Mutations in an antibody Fv against a bacterial DUF2171 domain-containing protein

Target sequence: MPDTSQIKEHMDVISSDKKTVGKVDHLEGADKIKLTKQSSPDGDHHHFIPVAWIDHVDQHVHLTKSGADITAHWEHEGRK

Starting Fv, numbered sequentially along each chain: VH: QVQLQQSGAELVKPGASVKLSCKASGYTFTRLSMNWVRQRPEQGLEWIGWINTYSGLTQYNEKFKGKATLTTDTSSSTAYMQLSRLTSEDSAVYFCARTGSLGGLDYWGQGTLVTVSA VL: DIVMTQSPATLSVTPGDRVSLSCRASQSINYDVHWYQQKSHESPRLLIKYARFRESGIPSRFSGSGSGSDFTLSINSVEPEDVGVYYCQNYSDTQTTFGAGTKLELK

Structure prediction before any mutation:
């Protein structure tokens, strides 16, 4: 598993094809990154990505998946 | 407890259409996309498509474009698949399966048997 | 599209055997492989995610390995209840493809 200890709030999350897909809101438990609302297409909902998608972390969180793949499969926070 | 409850078996004539349902419970329906998978007798699994349960966006296996139509009703937490212009090749068990937040298809419905018989 | 090729088609085993099931992708897919078990008259059950991560509740005798285009599901000591068909699945670039399956049966 990638080391998540370097992940901080507001870091950019970058796809394998070098698109910014969002910014970190916080780590959700041990296995997900919660993205900011502004990262969503509607600007109004959080999405989650599994830490299993992390390739490496530097100033940014770099993922192994393309931008299209990420937005197709990421978890929506849902409506109640 | 996450559960996907599918509609009952269908016996239909060639040329007909059928609409299958998959009711989700135990989680917030709009959080995760829903997949549909076909399994013909004594054969493997074939992915049909997925639907994003929040946006309604769909993606289909090319083989099933024009055959399958995926929809949802978020107020009843139910995903639907309509199969049109049925032939004997469409006789199969049809599963719904949820995209897991940590990957894979983590929960599956019990399957719906569709039999197309002249 | 990506083709997932599983081998062997059928594997006959004795309880206690260590077995390996192969899944090969037609092009590199990194780690985007998931493994499922389907017992007779049941729905498929997720075993392994992303080539190597065991799903919660899956016995530790199941493990996955591989990357790129060559992937393996291993059972280090087969039990009678492991009889069934095992499928690999690629879930990348918004598409999903299953292999044809490997049937695991008792001798």
């Amino acid at each position: 598993m990638p080391d998540t200890s370097q992940i901080k709030e507001h870091m950019d999350v970058i796809s394998s094809d070098k698109k910014t897909v969002g910014k970190v809101d916080h780590l959700e438990g041990a296995d997900k990154i919660k993205l900011t609302k502004q990262s969503s297409p509607d600007g109004d909902h959080h999405h989650f990505i599994p830490v299993a998608w992390i390739d490496h972390v530097d100033q940014h969180v770099h993922l192994t998946k393309s931008g299209a793949d990420i937005t197709a499969h990421w978890e929506h926070e849902g409506r109640k | 407890q996450v559960q996907l409850q599918q509609s009952g078996a269908e016996l239909v004539k060639p040329g007909a259409s059928v609409k299958l349902s998959c009711k989700a419970s135990g989680y917030t329906f709009t959080r995760l996309s829903m997949n549909w998978v076909r399994q013909r007798p004594e054969q493997g699994l074939e992915w049909i498509g997925w639907i994003n349960t929040y946006s309604g966006l769909t993606q289909y296996n090319e083989k099933f474009k024009g055959k399958a139509t995926l929809t949802t009703d978020t107020s009843s937490s139910t995903a639907y698949m309509q199969l049109s212009r049925l032939t004997s090749e469409d006789s199969a068990v049809y599963f719904c399966a949820r995209t897991g937040s940590l990957g894979g298809l983590d929960y599956w419905g019990q399957g719906t048997l569709v039999t197309v018989s002249a | 599209d990506i083709v997932m090729t599983q081998s062997p088609a059928t594997l006959s085993v004795t309880p206690g055997d260590r077995v390996s099931l192969s899944c090969r992708a037609s092009q590199s897919i990194n780690y985007d492989v998931h493994w499922y078990q389907q017992k007779s008259h049941e729905s498929p059950r997720l075993l392994i995610k992303y080539a190597r991560f065991r799903e919660s509740g899956i016995p530790s005798r199941f493990s996955g390995s591989g990357s790129g285009s060559d992937f393996t599901l291993s059972i280090n000591s087969v039990e009678p209840e492991d009889v069934g068909v095992y499928y690999c699945q690629n879930y990348s670039d918004t598409q999903t493809t299953f292999g044809a399956g490997t049937k695991l049966e008792l001798k």

All structures and effects on binding come from computational prediction, not from measurement.

1. Light T94H, in CDR-L3, leaves the modelled interface essentially unchanged. Thr94 only grazes target Ala68 and Asp69, so there is little to lose, and the histidine finds no steady partner. The starting Fv remains the working design.

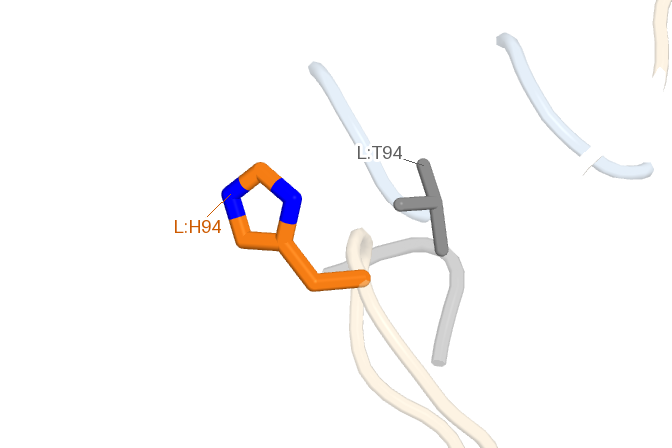
Light T94H, with the old binder laid onto the new pose and no target residue near enough to draw (old side chains are gray, new ones orange and target residues blue in all close-ups). Each close-up shows one of several predicted models, with close polar atoms joined by dashes; the discussion ignores those that don't recur across predictions.

2. With heavy R31N, in CDR-H1, the modelled interface deteriorates. Arg31 forms a salt bridge with target Glu75 and packs against Glu75 and Glu77. The short, neutral asparagine hydrogen-bonds to the backbone of His76 and Gly78 but gives up those contacts. This acidic loop appears to prefer a long, positive side chain, and Arg31 stays.

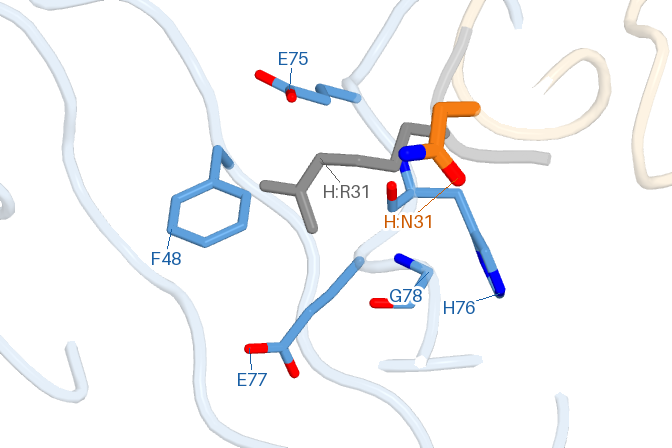
Heavy R31N with target Phe48, Glu75, His76, Glu77 and Gly78.

3. Light Y91F, in CDR-L3, improves the modelled interface. The ring still packs against target His73, and its backbone gains a hydrogen bond to Lys65. Heavy Ser33 and Trp50 also form hydrogen bonds to His73. Removing the hydroxyl may let the binder settle more closely around this helical residue. The candidate becomes the working design.

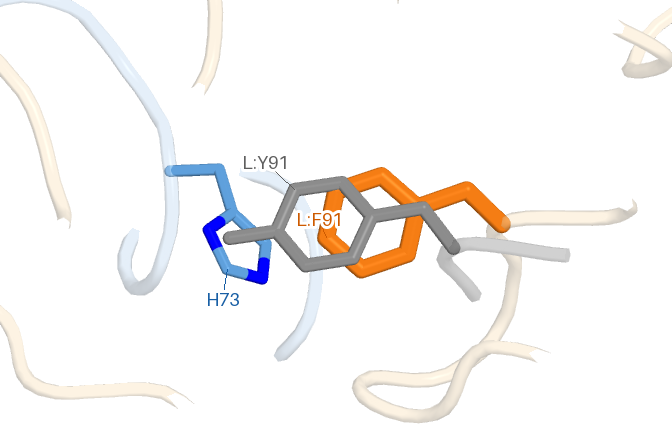
Light Y91F with target His73.

4. After light I29V, in CDR-L1, the modelled interface improves, and the mutation is carried forward. Neither residue has a steady target contact. Light Phe91 gains packing against target Asp69 but loses its bond to Lys65, and heavy Trp50 loses its bond to His73. These shifts do not clearly explain the gain, which may reflect a small adjustment of the loop.

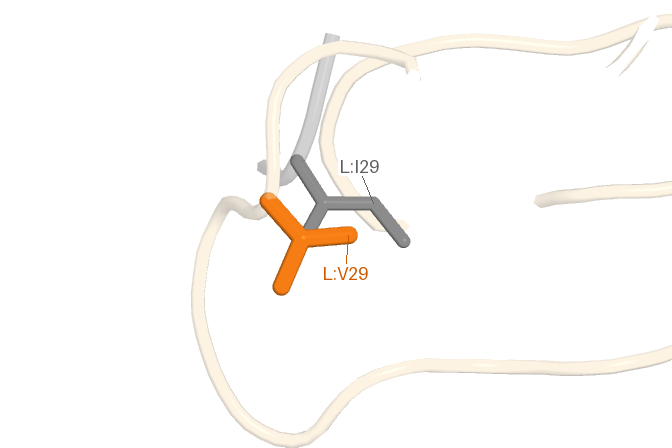
Light I29V, with no target residue near enough to draw.

5. Light N30H, in CDR-L1, causes the modelled interface to deteriorate. The histidine packs against target Thr64, which asparagine only brushes, but light Phe91 loses its packing on Asp69. The two hydrogen bonds lost in the previous candidate return, so they seem a poor guide to the outcome. The working design is unchanged.

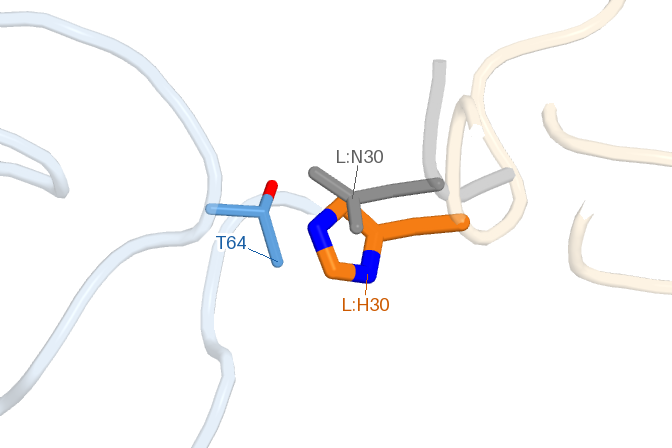
Light N30H with target Thr64.

6. For light T94K, the modelled interface deteriorates. In the working design, Thr94 now packs against target Ala68 and makes a backbone hydrogen bond to Asp69. Lysine keeps neither contact and forms no salt bridge, while neighbouring light Asp93 also loses its bond to Asp69. Threonine is retained, and probably matters more here than in candidate 1, where it was scarcely engaged.

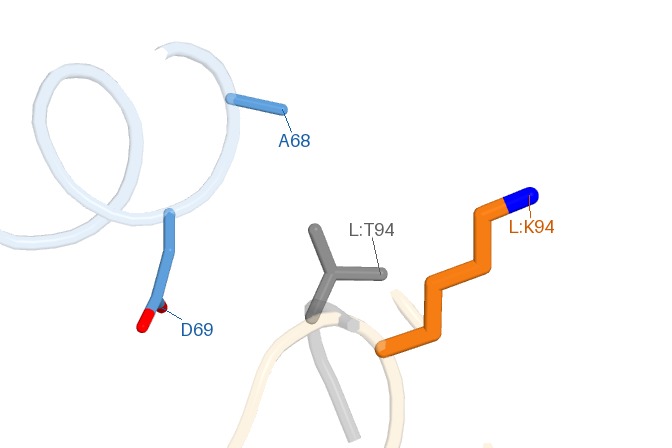
Light T94K with target Ala68 and Asp69.

7. Light S92R, in CDR-L3, makes the modelled interface deteriorate and is dropped. Serine lies at the edge of target Asp69, and arginine only skims Asp69 and Thr64. Heavy Ser33 and Thr99 lose contact with His73, and light Phe91 with Asp69. The long side chain may disturb the fit against the helix without gaining a charge pair.

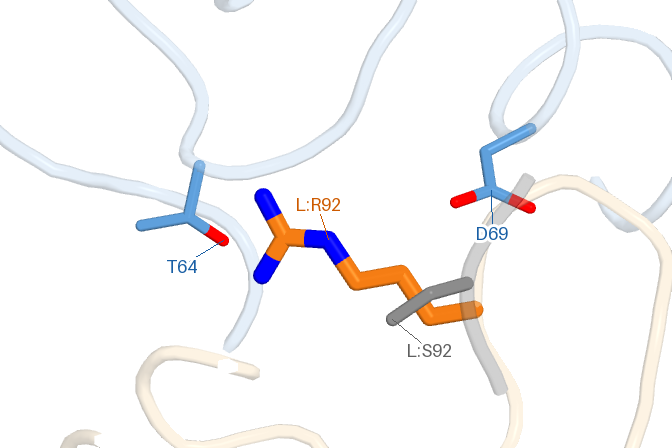
Light S92R with target Thr64 and Asp69.

8. With heavy L32D, in CDR-H1, the modelled interface deteriorates sharply. Leu32 packs against target Glu75, whereas the mutant has no reliable predicted placement. Replacing a nonpolar contact with a negative charge beside a glutamate is a plausible cause. Leucine stays.

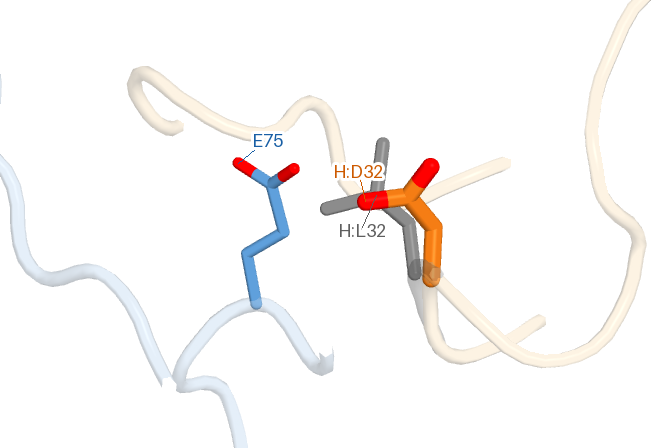
Heavy L32D with target Glu75.

9. Light Y31T, in CDR-L1, has little effect on the modelled interface. Neither side chain holds a steady contact with the target, which suggests that the ring contributes little. The working design keeps Tyr31.

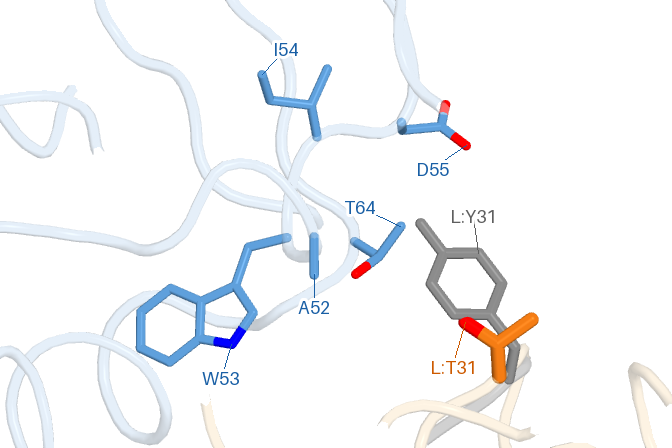
Light Y31T with target Ala52, Trp53, Ile54, Asp55 and Thr64.

10. Heavy S33N with light N30H/T96V, spanning CDR-H1, CDR-L1 and CDR-L3, improves the modelled interface. Heavy Asn33 exchanges serine's hydrogen bond to target His73 for one to the Ala72 backbone. Light His30 packs against Thr64, and light Thr94 gains contact with Ala72. Light position 96 has no steady target contact before or after. No single mutation can be credited, and N30H alone was unfavorable. All three enter the working design.

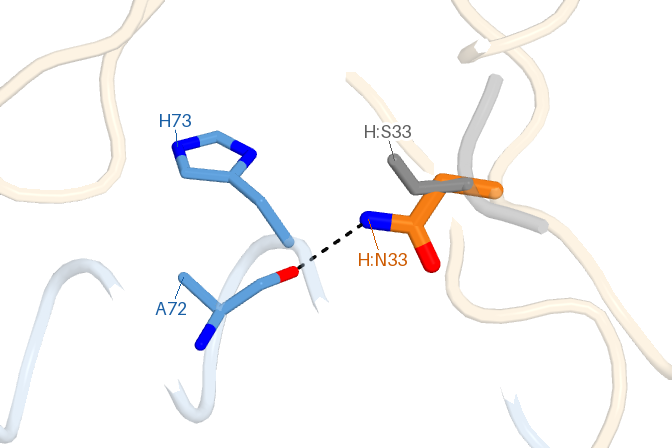
Heavy S33N with target Ala72 and His73.

11. Heavy Y54K/S101N/L102R, in CDR-H2 and CDR-H3, makes the modelled interface deteriorate severely. In the working design, Tyr54 hydrogen-bonds to target His45 and packs against His76, Leu102 rests on strand residues Asp31 and Lys32, and Ser101 is peripheral. The candidate cannot be placed with confidence and is discarded. Turning two packing residues into charged ones may be responsible, but their effects cannot be separated.

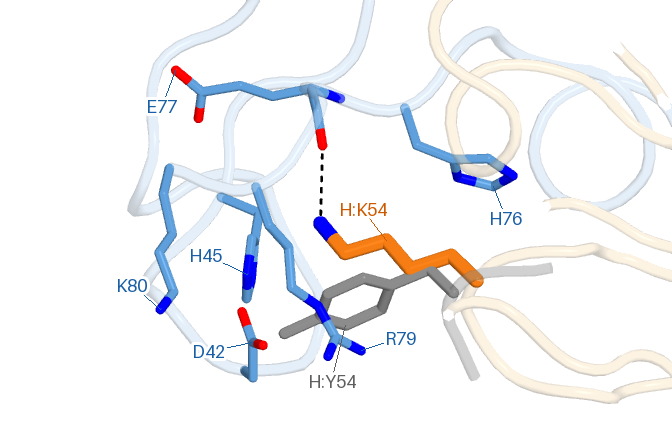
Heavy Y54K with target Asp42, His45, His76, Glu77, Arg79 and Lys80.

12. Under light S92G, the modelled interface deteriorates. Glycine, like serine, scarcely touches the target, but light Asp93 and Thr94 lose their backbone bonds to target Asp69, and Thr94 leaves Ala68. New Asp93 contacts with Ser66 and Asp69 evidently do not compensate. Together with S92R, this suggests that position 92 helps set the shape of the loop. Serine is kept.

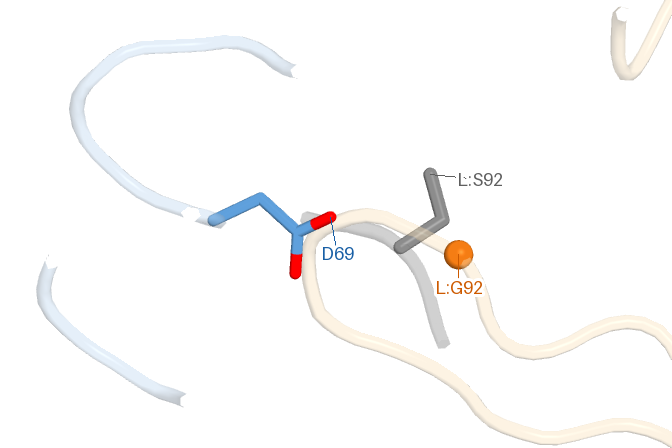
Light S92G with target Asp69.

13. Heavy T30L, in CDR-H1, combined with light F91L/S92T, leaves the modelled interface about the same. Heavy Leu30 trades a hydrogen bond to the target Gly78 backbone for packing against Gly78 and Lys80. Light Leu91 still packs against His73 but lacks the bond to Lys65, which Phe91 has regained in the working design. Light Thr92 remains peripheral. Gains and losses may cancel, and none of the mutations is adopted.

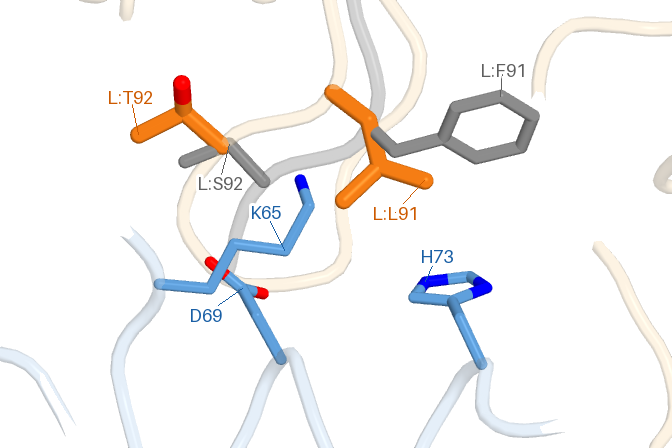
Light F91L/S92T with target Lys65, Asp69 and His73.

14. On the reversion light F91Y, the modelled interface deteriorates sharply. Tyrosine packs against target Lys65 and His73, but the backbone bond to Lys65 disappears. Heavy-chain contacts also shift, with Thr30 moving from target Gly78 to Arg79 and Leu102 leaving target Asp31 while gaining Pro50. As in candidate 3, the hydroxyl seems poorly accommodated, and Phe91 stays.

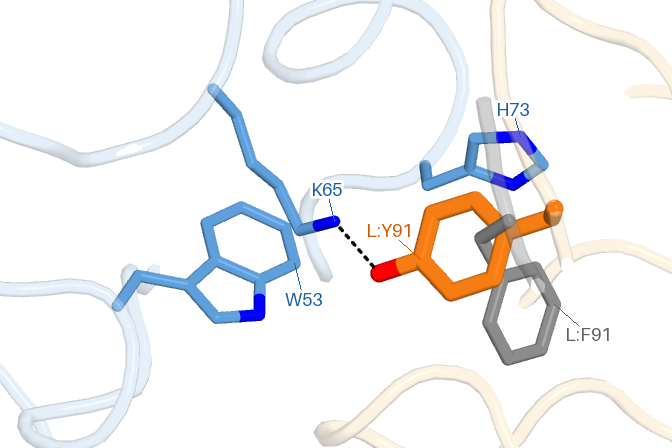
Light F91Y with target Trp53, Lys65 and His73.

15. Heavy L32Y/S101V with light Y50K, in CDR-H1, CDR-H3 and CDR-L2, causes a large deterioration of the modelled interface. No dependable pose emerges, and the candidate is set aside. It removes light Tyr50, which packs against target Ala52 and Trp53 and hydrogen-bonds to Trp53, a role lysine seems ill suited to. It also enlarges heavy Leu32 beside Glu75 and alters the peripheral Ser101, so the cause is unresolved.

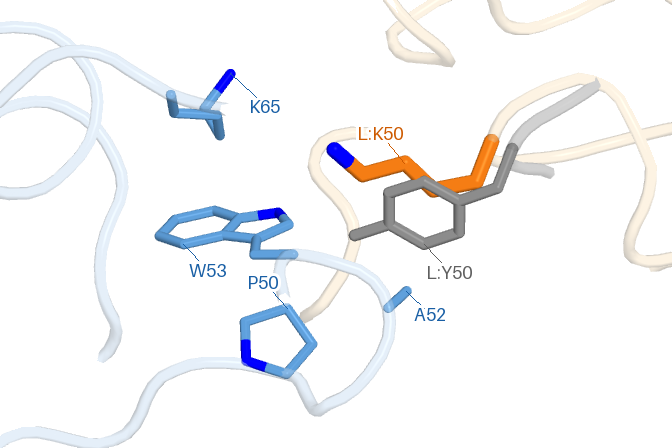
Light Y50K, laid onto the earlier design's pose, with target Pro50, Ala52, Trp53 and Lys65.

16. With heavy R31G/Y54S and light F91L, the modelled interface deteriorates greatly. Heavy Gly31 keeps only a backbone bond to target His76, losing the Glu75 salt bridge and all of arginine's packing. Heavy Ser54 gains bonds to Arg79 but loses the one to His45, while light Leu91 preserves phenylalanine's contacts. The heavy-chain mutations are the likelier cause, although neither is isolated. The working design stands.

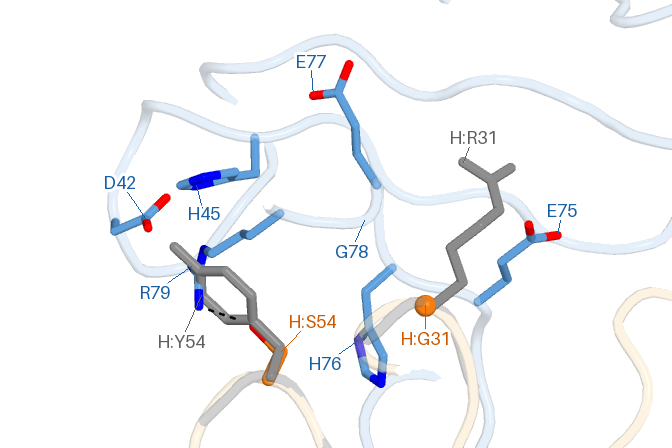
Heavy R31G/Y54S with target Asp42, His45, Glu75, His76, Glu77, Gly78 and Arg79.

17. Heavy T30K makes the modelled interface deteriorate and is not kept. The hydrogen bond to the target Gly78 backbone is lost, and lysine only brushes the loop. Unlike leucine in candidate 13, it supplies no packing in return, and its charge may be unwelcome near target Arg79 and Lys80.

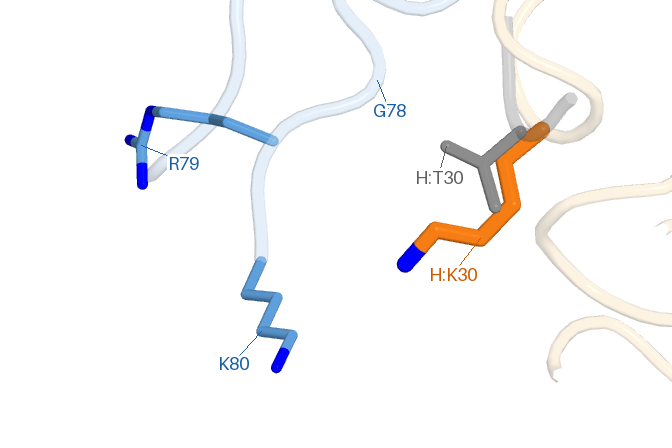
Heavy T30K with target Gly78, Arg79 and Lys80.

18. With heavy Y54P, the modelled interface deteriorates. Proline still packs against target His76 but cannot hydrogen-bond to His45, and heavy Thr30 shifts its bond from Gly78 to Arg79. Tyrosine is retained, and its ring and hydroxyl appear well suited to spanning the two histidines.

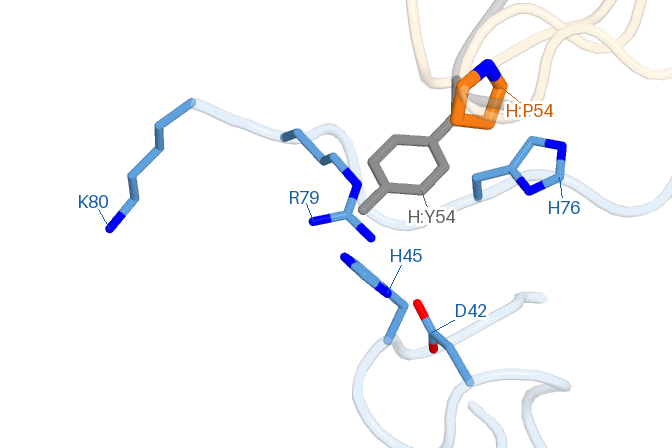
Heavy Y54P with target Asp42, His45, His76, Arg79 and Lys80.

The best design is candidate 10, which carries heavy S33N and light I29V/N30H/Y91F/T96V. Its modelled interface is greatly improved over the start and is predicted with confidence.

Final Fv: VH: QVQLQQSGAELVKPGASVKLSCKASGYTFTRLNMNWVRQRPEQGLEWIGWINTYSGLTQYNEKFKGKATLTTDTSSSTAYMQLSRLTSEDSAVYFCARTGSLGGLDYWGQGTLVTVSA VL: DIVMTQSPATLSVTPGDRVSLSCRASQSVHYDVHWYQQKSHESPRLLIKYARFRESGIPSRFSGSGSGSDFTLSINSVEPEDVGVYYCQNFSDTQVTFGAGTKLELK

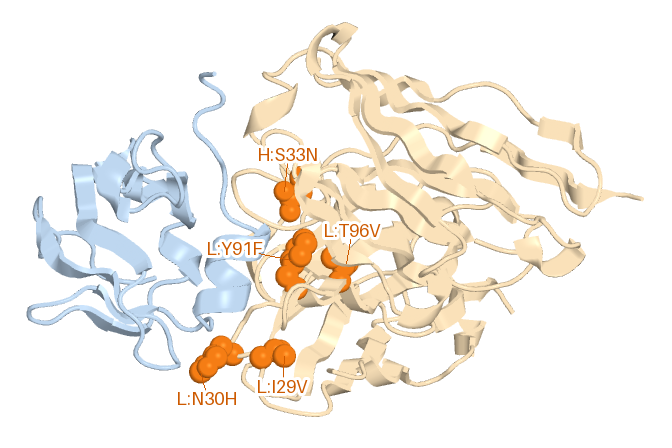
The final complex, with the target pale blue, the binder pale orange and side chains that differ from the start as orange spheres.

The predictions favor a binder that holds both the target's C-terminal loop and the helix before it. At the loop, they favor a long, positive side chain at heavy 31 and leucine at heavy 32, both against Glu75. Heavy Thr30 bonds to Gly78, and heavy Tyr54 links His45 and His76. At the helix, they favor a nonpolar side chain at light 91 against His73, with phenylalanine best supported, followed by Ser92 and a Thr94 that reaches Ala68, Asp69 and Ala72. The smaller valine is preferred at light 29, although it makes no steady target contact.

Heavy Asn33 and Trp50 also meet this helix, light Tyr50 covers target Trp53, light Asp32 pairs with Lys65, and heavy Leu102 rests on target Asp31 and Lys32, but none was tested alone. The predictions disfavor tyrosine at light 91, aspartate at heavy 32, glycine at light 92, and replacing heavy Arg31 or Tyr54 with small residues. They also disfavor added positive charges at heavy 30, light 92 and light 94, where no salt bridge forms.